Designing a nanobody against a PaaX family regulator

A methionine, with its flexible, oily side chain, sits on a helix of our target, a PaaX family transcriptional regulator from Roseobacteraceae.

The target sequence: MQDVDLHKNIQRVADCGPIRVWSLVVTIMGDLCLSKDDYLPGRTLNQIVSRLGINNQALRVALHRLRRDGWIRSERDGRASNYFLSDQGHVMSNAVRTRIYRSEFAPEIPLALAVASPQMSSADFTCLLPDDAVLLSSKTALIRQSTDGLDDVLTQPFSARNLPDWVLAALAPTGLQRDLAALDNIVRKTLKSPNPTTIIDQCTLRLIILHHWRRLCLRQPELGEHLLPSDWPGRPARYSVMQALAKLPRPDLARLCAETTD

The starting nanobody: EVQLVESGGGVVQPGGSLRLSCVASRIFFRFTARAWYRQTPGNQRDWLATILRGPGIAYADSVKGRFTVSRDNAKNTVYLQMNSLRPEDTALYYCRDPFIDYWGQGTLVTVSS

Here is the predicted structure of the unmutated complex.
């Protein structure tokens, strides 16, 4: 099956943004290798990335970096290699899985405005904040209302609506808005096309969509997502990406690997 | 910019304990992880342990049960507690965020009689 529309769809999605090969491999491994015993042969990885215009040498460099950084491990199988997520790779992938794959926006959470004391440096303030806090300025942040133990920080329940642009920029930087809108548009065009007929082509299209979504999704803070306006481009982008992932479901890993041997 | 500084290395006898510290002057608040690595001369760096800003800790098999990673948010510090040290644990120990392609100078641990 050679499908002119398939090549156009793959190229269209690939052109959504830059592709760093090691980051793409993290997406592939995180999506396909859910259990500690799951793995991908190097041949399977190569067949996926080659459809995206990435040569084998670039893949091998990325795999070497990911092994060095502790994201993946490998086992030899004759002259070939099989690649697994490491324990670190699984922990990190699991930490973000719900955020990437949920079909709904983050749940509404009661918020508070946190204001540092005049004596507190911005560095000290930042160090006191919970990990999910959103800085609005050097000494102000949005935090969960339930946050305890912030000495010398004024907290006030936060329920403001119709937020000024500079607050919205902290919740979702302007470049991210444009990139989300572009991804949504391209994914919607892809949804109008028939699915590719082969499991490897379906998987490749799924993974490149997922990769660009993952890259954008993880740039946006979750805290305060519910404050974004109803026309926020992340809403339709999430919806269209989740529709695409449903239309291009995660493949059976054993079948994918069997169909990419030789 | 991110500044991660390792400290707490030194000389210790076999069977002894040592606690390494990784201090951050500024850390991304979203999805930041801290990981420990070590390197012996002539070898690649080995991953040892990772702690996430949320729930989640992972250890390499070679150090499970002997090493513990922990976080003190008030001091913006991640620790590596190393127990039952062996001569093969002698290495230069690094802390980093695994998403950042950046390595510091490390802190030297020597396990010898």
């Amino acid at each position: 099956m050679q499908d002119v529309d398939l090549h156009k769809n793959i190229q269209r999605v690939a052109d959504c943004g830059p592709i760093r090969v090691w980051s793409l491999v993290v997406t592939i491994m995180g999506d396909l290798c859910l259990s500690k015993d799951d793995y991908l042969p190097g041949r399977t990885l190569n067949q996926i990335v080659s459809r995206l215009g990435i040569n084998n040498q670039a893949l091998r460099v990325a795999l070497h970096r990911l092994r060095r950084d502790g994201w993946i491990r490998s086992e030899r199988d004759g002259r070939a290699s099989n690649y697994f997520l490491s324990d670190q790779g699984h922990v990190m992938s699991n930490a973000v899985r719900t955020r990437i794959y949920r079909s709904e926006f983050a749940p509404e959470i009661p918020l508070a405005l946190a204001v540092a004391s005049p004596q507190m440096s911005s560095a000290d303030f930042t160090c006191l904040l919970p990990d999910d806090a959103v800085l609005l300025s050097s000494k102000t942040a949005l935090i969960r209302q339930s946050t305890d133990g912030l000495d010398d920080v004024l907290t006030q329940p936060f329920s403001a609506r119709n937020l000024p642009d500079w607050v919205l920029a902290a919740l979702a930087p302007t470049g991210l808005q444009r990139d989300l809108a572009a991804l949504d548009n391209i994914v919607r065009k892809t949804l109008k096309s028939p699915n590719p007929t082969t499991i490897i082509d379906q998987c490749t299209l799924r993974l490149i969509i997922l990769h660009h979504w993952r890259r954008l999704c993880l740039r946006q803070p979750e805290l305060g997502e519910h404050l974004l306006p109803s026309d926020w481009p992340g809403r339709p982008a999430r919806y269209s990406v989740m529709q695409a992932l449903a239309k291009l479901p995660r493949p059976d890993l054993a079948r994918l690997c069997a169909e990419t041997t030789d | 910019e991110v500044q991660l500084v390792e400290s707490g290395g030194g000389v210790v006898q076999p069977g002894g304990s040592l606690r390494l510290s990784c201090v951050a002057s500024r850390i991304f608040f979203r999805f930041t992880a801290r990981a420990w690595y070590r390197q012996t001369p002539g070898n690649q760096r080995d991953w040892l342990a990772t702690i996430l800003r949320g729930p989640g800790i992972a250890y390499a098999d070679s150090v499970k049960g002997r090493f513990t990673v922990s976080r003190d948010n008030a001091k913006n510090t991640v620790y590596l507690q190393m127990n039952s040290l062996r001569p093969e644990d002698t290495a230069l120990y690094y802390c980093r965020d695994p998403f950042i392609d950046y390595w510091g100078q490390g802190t030297l641990v020597t396990v010898s009689s």

Both chains are numbered sequentially, without an antibody numbering scheme, making that methionine Met92. All structures and binding outcomes here are computed estimates, and none has been measured. Mutations are always in the binder, and each design is compared with the reference, the best so far. The first reference is the starting nanobody, which has no reliably predicted pose.

Problem. Is the design with F28N and F29Y, in CDR1, predicted to bind worse than the reference?

Solution. No, better, and it becomes the reference. A credible pose appears, with Asn28 grazing the target's Leu135 and Tyr29 making no consistent contact. So little contact does not explain the gain.

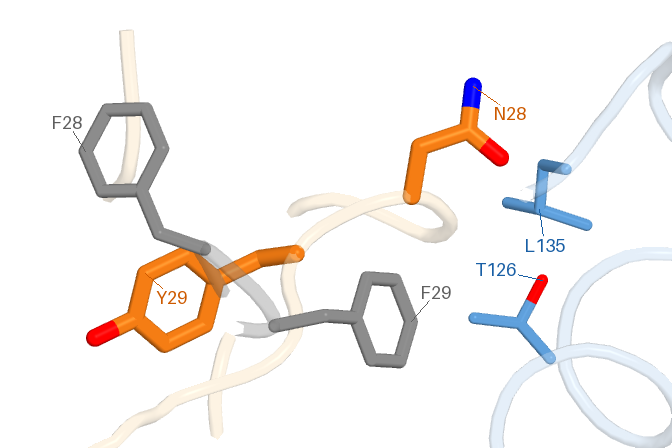
F28N and F29Y near target Thr126 and Leu135, with old side chains gray, new ones orange and target residues blue. Here and below, any dashes link polar atoms that lie close in one sampled model; some don't hold up in repeat predictions, and the text doesn't count them.

Problem. Are R30P and A35G in CDR1, with T50S in CDR2, expected to strengthen binding?

Solution. No, they are predicted to weaken it, and the pose becomes uncertain. In the reference, Arg30 forms a salt bridge with target Asp131 and hydrogen bonds to the backbone of Leu129 and Pro130, which proline cannot reproduce. Ala35 brushes target Gln88, while Thr50 packs against it and hydrogen bonds to it. Any of the three changes could be responsible.

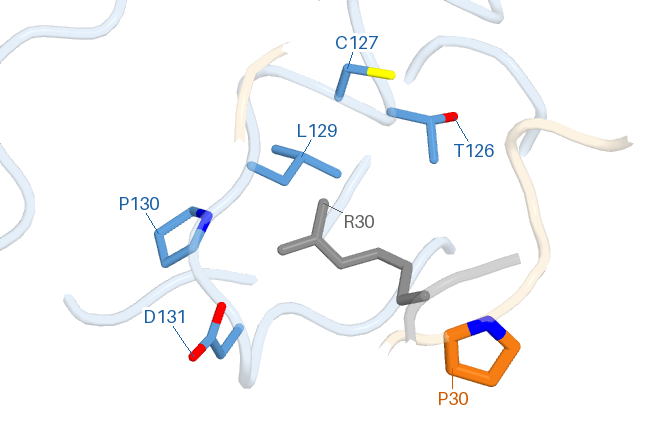
R30P beside target Leu129, Pro130 and Asp131.

Problem. With R30T, plus P98L and F99G in CDR3, does the modelled binder hold on as well as before?

Solution. No, far less well, with no dependable pose. Besides losing Arg30, it replaces Pro98, which rests on target Trp71, and Phe99, which covers Trp71 and Met92. Stripping away that aromatic ring is plausibly costly, though its share cannot be separated.

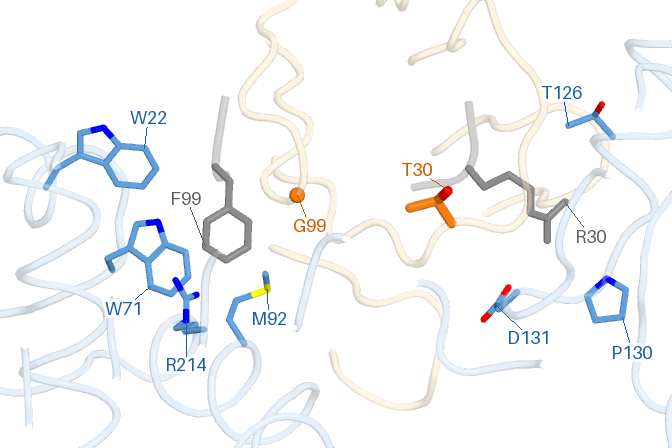
R30T and F99G with target Trp71, Met92 and Asp131.

Problem. Is R53F, in CDR2, predicted to be beneficial, detrimental or neutral?

Solution. Strongly detrimental, leaving the pose unresolved. The reference's Arg53 lies against target Asp131 in a salt bridge. Phenylalanine offers bulk without charge, probably a poor match for a carboxylate.

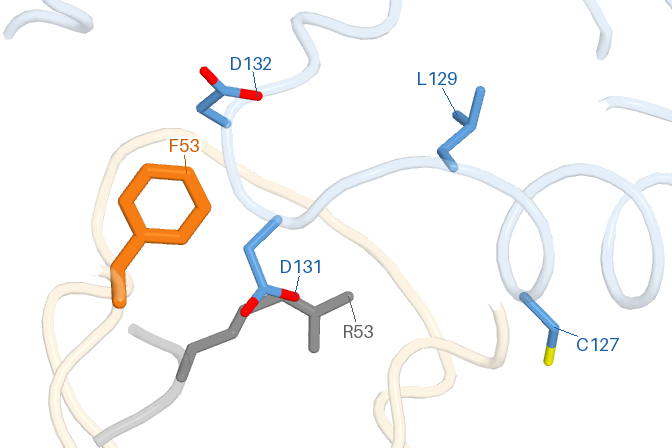
R53F near target Asp131 and Asp132.

Problem. Would the G56Q design, altered in CDR2, be expected to bind less well than the reference?

Solution. Yes, weaker binding is predicted, and the model settles on no pose. Gly56 only skims target Val91. Glutamine might fit awkwardly here, but such a faint contact tells us little.

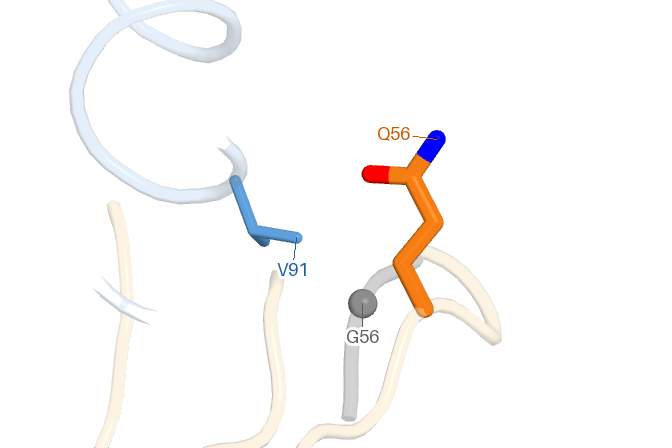
G56Q beside target Val91.

Problem. Can L52I, in CDR2, be expected to help engage the target?

Solution. No, it is predicted to be detrimental, and the placement becomes unreliable. Leu52 packs against target Val91. Isoleucine is equally oily but branches nearer the backbone, so shape probably matters.

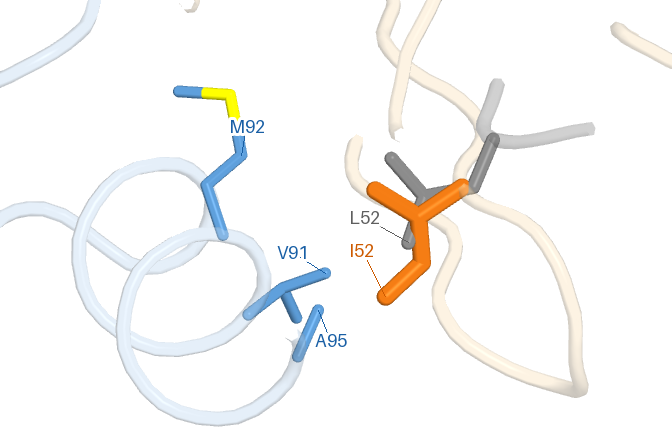
L52I with target Val91, Met92 and Ala95.

Problem. Is the R96N design, altered in CDR3, predicted to bind worse than the reference?

Solution. Yes, worse, without a trustworthy pose. The binder's Arg96 makes a salt bridge with target Asp69, and short, neutral asparagine presumably cannot replace that attraction.

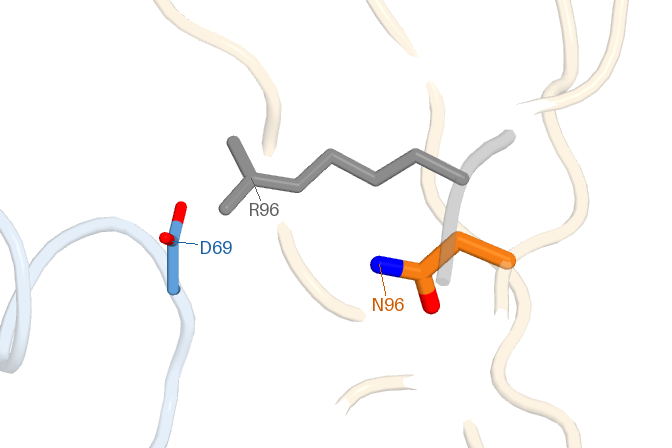
R96N beside target Asp69.

Problem. Are N28Q in CDR1 and I57T in CDR2 expected to strengthen binding?

Solution. No, they are predicted to weaken it, and the pose is again doubtful. One lengthens an amide and the other shrinks an oily side chain. Asn28 and Ile57 merely graze target Leu135 and Val91, respectively, so contacts leave the loss unexplained.

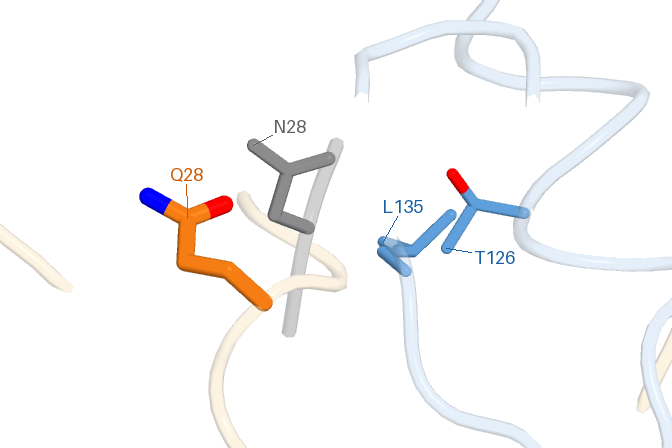
N28Q near target Thr126 and Leu135.

Problem. With A33H in CDR1, does the modelled binder keep its grip?

Solution. No, it holds on less well and has no clear placement. Ala33 nestles against target Met92, where a larger, polar ring may not fit.

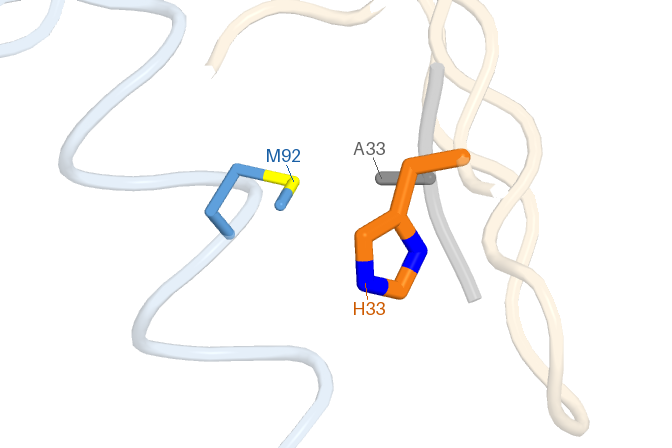
A33H beside target Met92.

Problem. Which predicted label suits I27A, A35G and P98R together: beneficial, detrimental or neutral?

Solution. Strongly detrimental, with no convincing pose. In the reference, Ile27 of CDR1 packs on target Ala123, and its backbone hydrogen bonds to Thr126. Trimming it and Ala35 removes nonpolar surface, while arginine puts a charge where Pro98 meets target Trp71. All three could contribute.

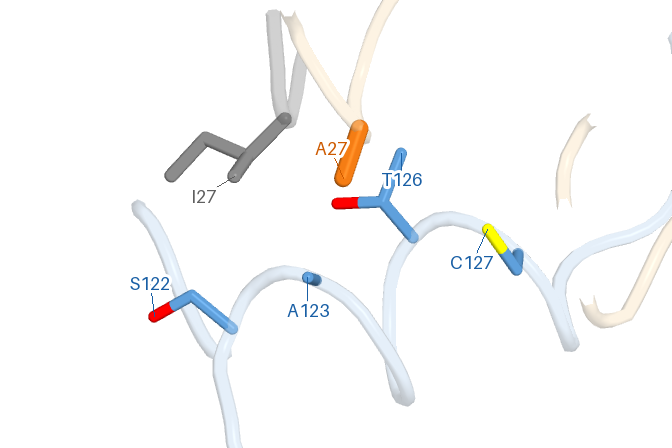
I27A near target Ala123 and Thr126.

Problem. Would the design with L52M and R53P be expected to bind less well than the reference?

Solution. Yes, much weaker binding is predicted, and no pose is secure. Methionine reshapes the contact with target Val91, while proline removes the salt bridge to Asp131 and constrains CDR2. The result echoes the earlier mutations at both positions.

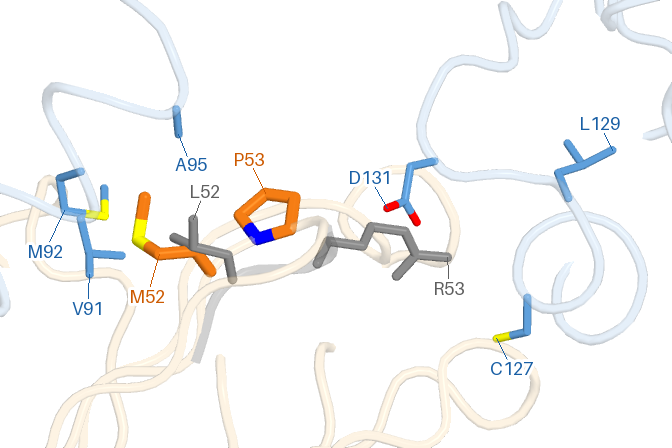
L52M and R53P with target Val91, Met92 and Asp131.

Problem. Can A58F, in CDR2, be expected to help engage the target?

Solution. Yes, the predicted benefit is large, and this becomes the reference. Ala58 reaches only target Asp87, whereas Phe58 spreads across Asp87, Gln88 and Val91. A broad ring probably suits this helical surface.

The pose also shifts. The binder's Asn28 now packs on target Val134 and hydrogen bonds to the Leu135 backbone, and its Thr32 meets target Val96. In exchange, binder Tyr37 and Trp47 lose hydrogen bonds to the Asp69 backbone and Gln88, respectively, and binder Asn76 leaves Cys127.

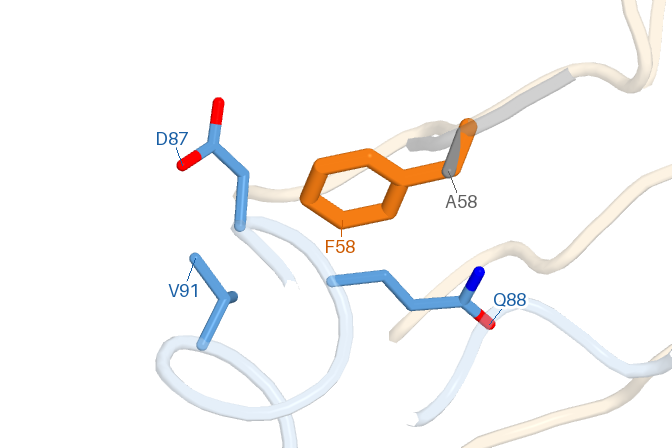
A58F with target Asp87, Gln88 and Val91.

Problem. Is the design with R30D, G56D and I100L, one in each CDR, predicted to bind worse than the reference?

Solution. No, better, and all three are carried forward. In the shifted pose, Arg30 only brushes target Asp131 and Asp132. Asp30 instead forms a salt bridge with target Arg99, despite the nearby negative charge of Glu222. Asp56 packs against Val91, which glycine skimmed, and Leu100 lies on target Leu218 and Arg219, where isoleucine just grazed Arg219. The framework's Arg71 also gains a salt bridge to Asp131, although binder Thr50 stops packing on Gln88. No single mutation can claim the credit.

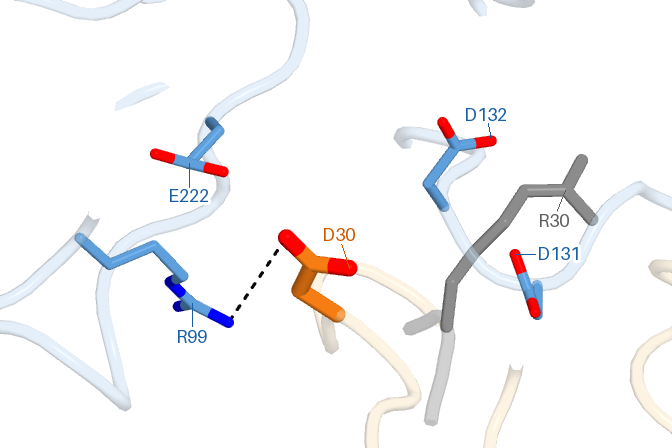
R30D among target Arg99, Asp131, Asp132 and Glu222.

Problem. Are R96H, F99Y and L100I, all in CDR3, expected to strengthen binding?

Solution. No, they are predicted to weaken it. Tyr99 keeps phenylalanine's packing on target Met92, Val96 and Leu218, adding a hydrogen bond to the Met92 backbone. Ile100 keeps leucine's partners and adds a backbone hydrogen bond to Arg219. His96, however, makes no stable contact, escaping target Arg65's like charge but losing the Asp69 salt bridge. That loss fits the R96N result, though it is not isolated here.

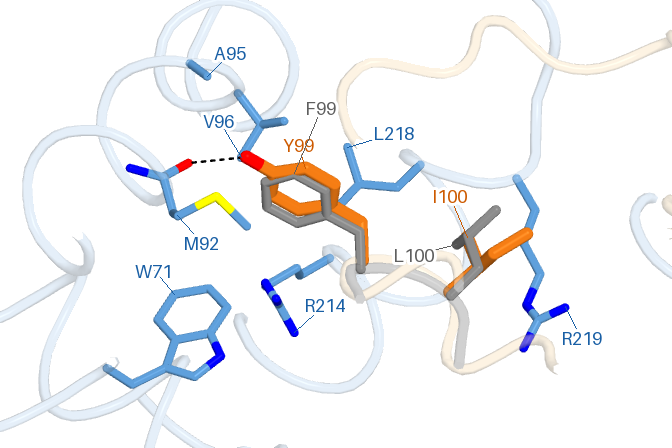
F99Y and L100I with target Met92, Val96, Leu218 and Arg219.

Problem. With L100Y alone, does the modelled binder hold on as well as before?

Solution. No, less well. Tyr100 retains the packing on target Leu218 and Arg219 and hydrogen bonds to the Arg215 backbone. But binder Ile27 loses Leu129 and Ala133, and Ala33 loses Met92. Despite some new packing elsewhere, the larger ring may unseat CDR1.

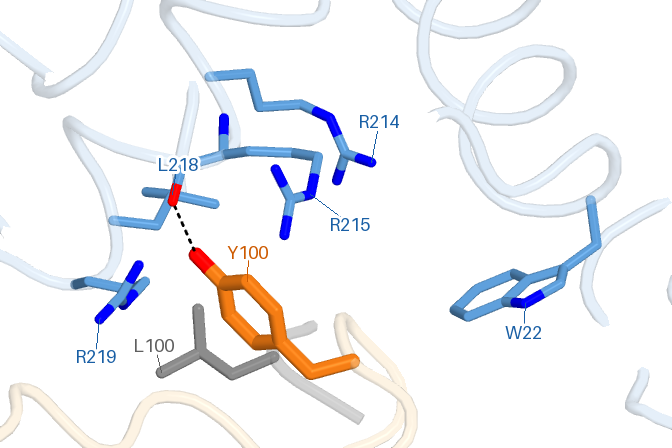
L100Y near target Arg215, Leu218 and Arg219.

Problem. Are D30N and R53S together predicted to be beneficial, detrimental or neutral?

Solution. About neutral, so the reference stays. Asn30 gives up the salt bridge to target Arg99 but still packs there, and replaces repulsion from Glu222 with hydrogen bonds. Ser53 loses the salt bridge to Asp131 and scarcely reaches it. Gains may offset losses, and Arg53 appears dispensable in this setting.

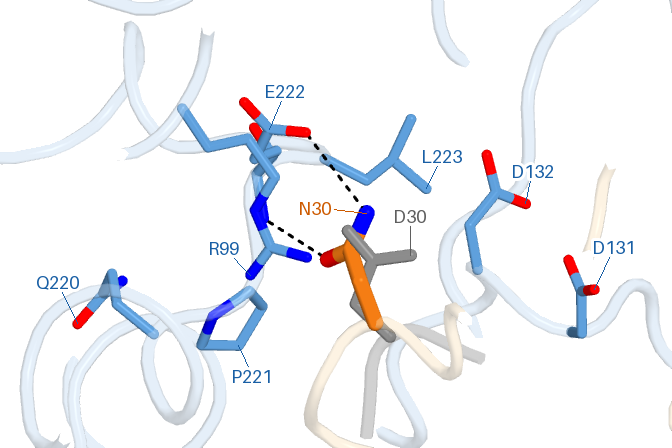
D30N with target Arg99 and Glu222.

The best design overall carries F28N, F29Y, R30D, G56D, A58F and I100L. It has a confidently modelled interface and is predicted to bind far better than the start.

Its sequence: EVQLVESGGGVVQPGGSLRLSCVASRINYDFTARAWYRQTPGNQRDWLATILRGPDIFYADSVKGRFTVSRDNAKNTVYLQMNSLRPEDTALYYCRDPFLDYWGQGTLVTVSS

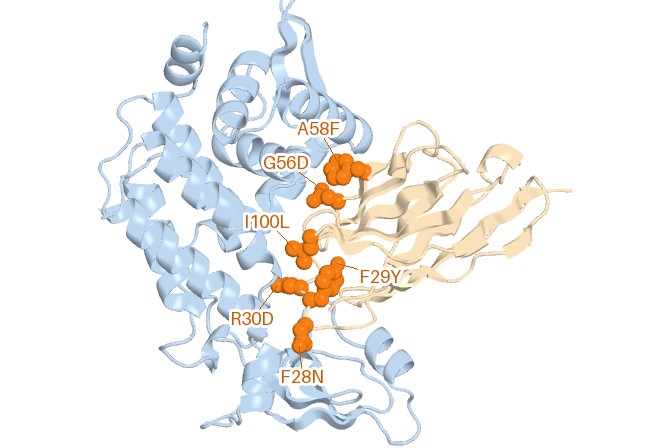
The final complex, with the target pale blue, the binder pale orange and side chains that differ from the start as orange spheres.

What does this target want? Around its Met92, Val91 and Val96, the predictions favor well-fitted nonpolar side chains: small Ala33, Leu52, Pro98 and aromatic Phe99. The clearest single gain comes from Phe58, spanning target Asp87, Gln88 and Val91. Elsewhere they favor Leu100 against target Leu218 and Arg219, and Ile27 and Asn28 beside the strand bearing Leu135.

Among polar contacts, they favor binder Arg96 facing target Asp69, and aspartate or possibly asparagine at binder position 30 between target Arg99 and Glu222. Binder Arg53 and Arg71 pair with target Asp131, though serine at 53 is tolerated alongside Asn30. The predictions argue against histidine at 33, isoleucine at 52, phenylalanine at 53, glutamine at 56, tyrosine at 100, and giving up Arg96. An extra hydrogen bond is no guarantee of improvement when packing is lost elsewhere.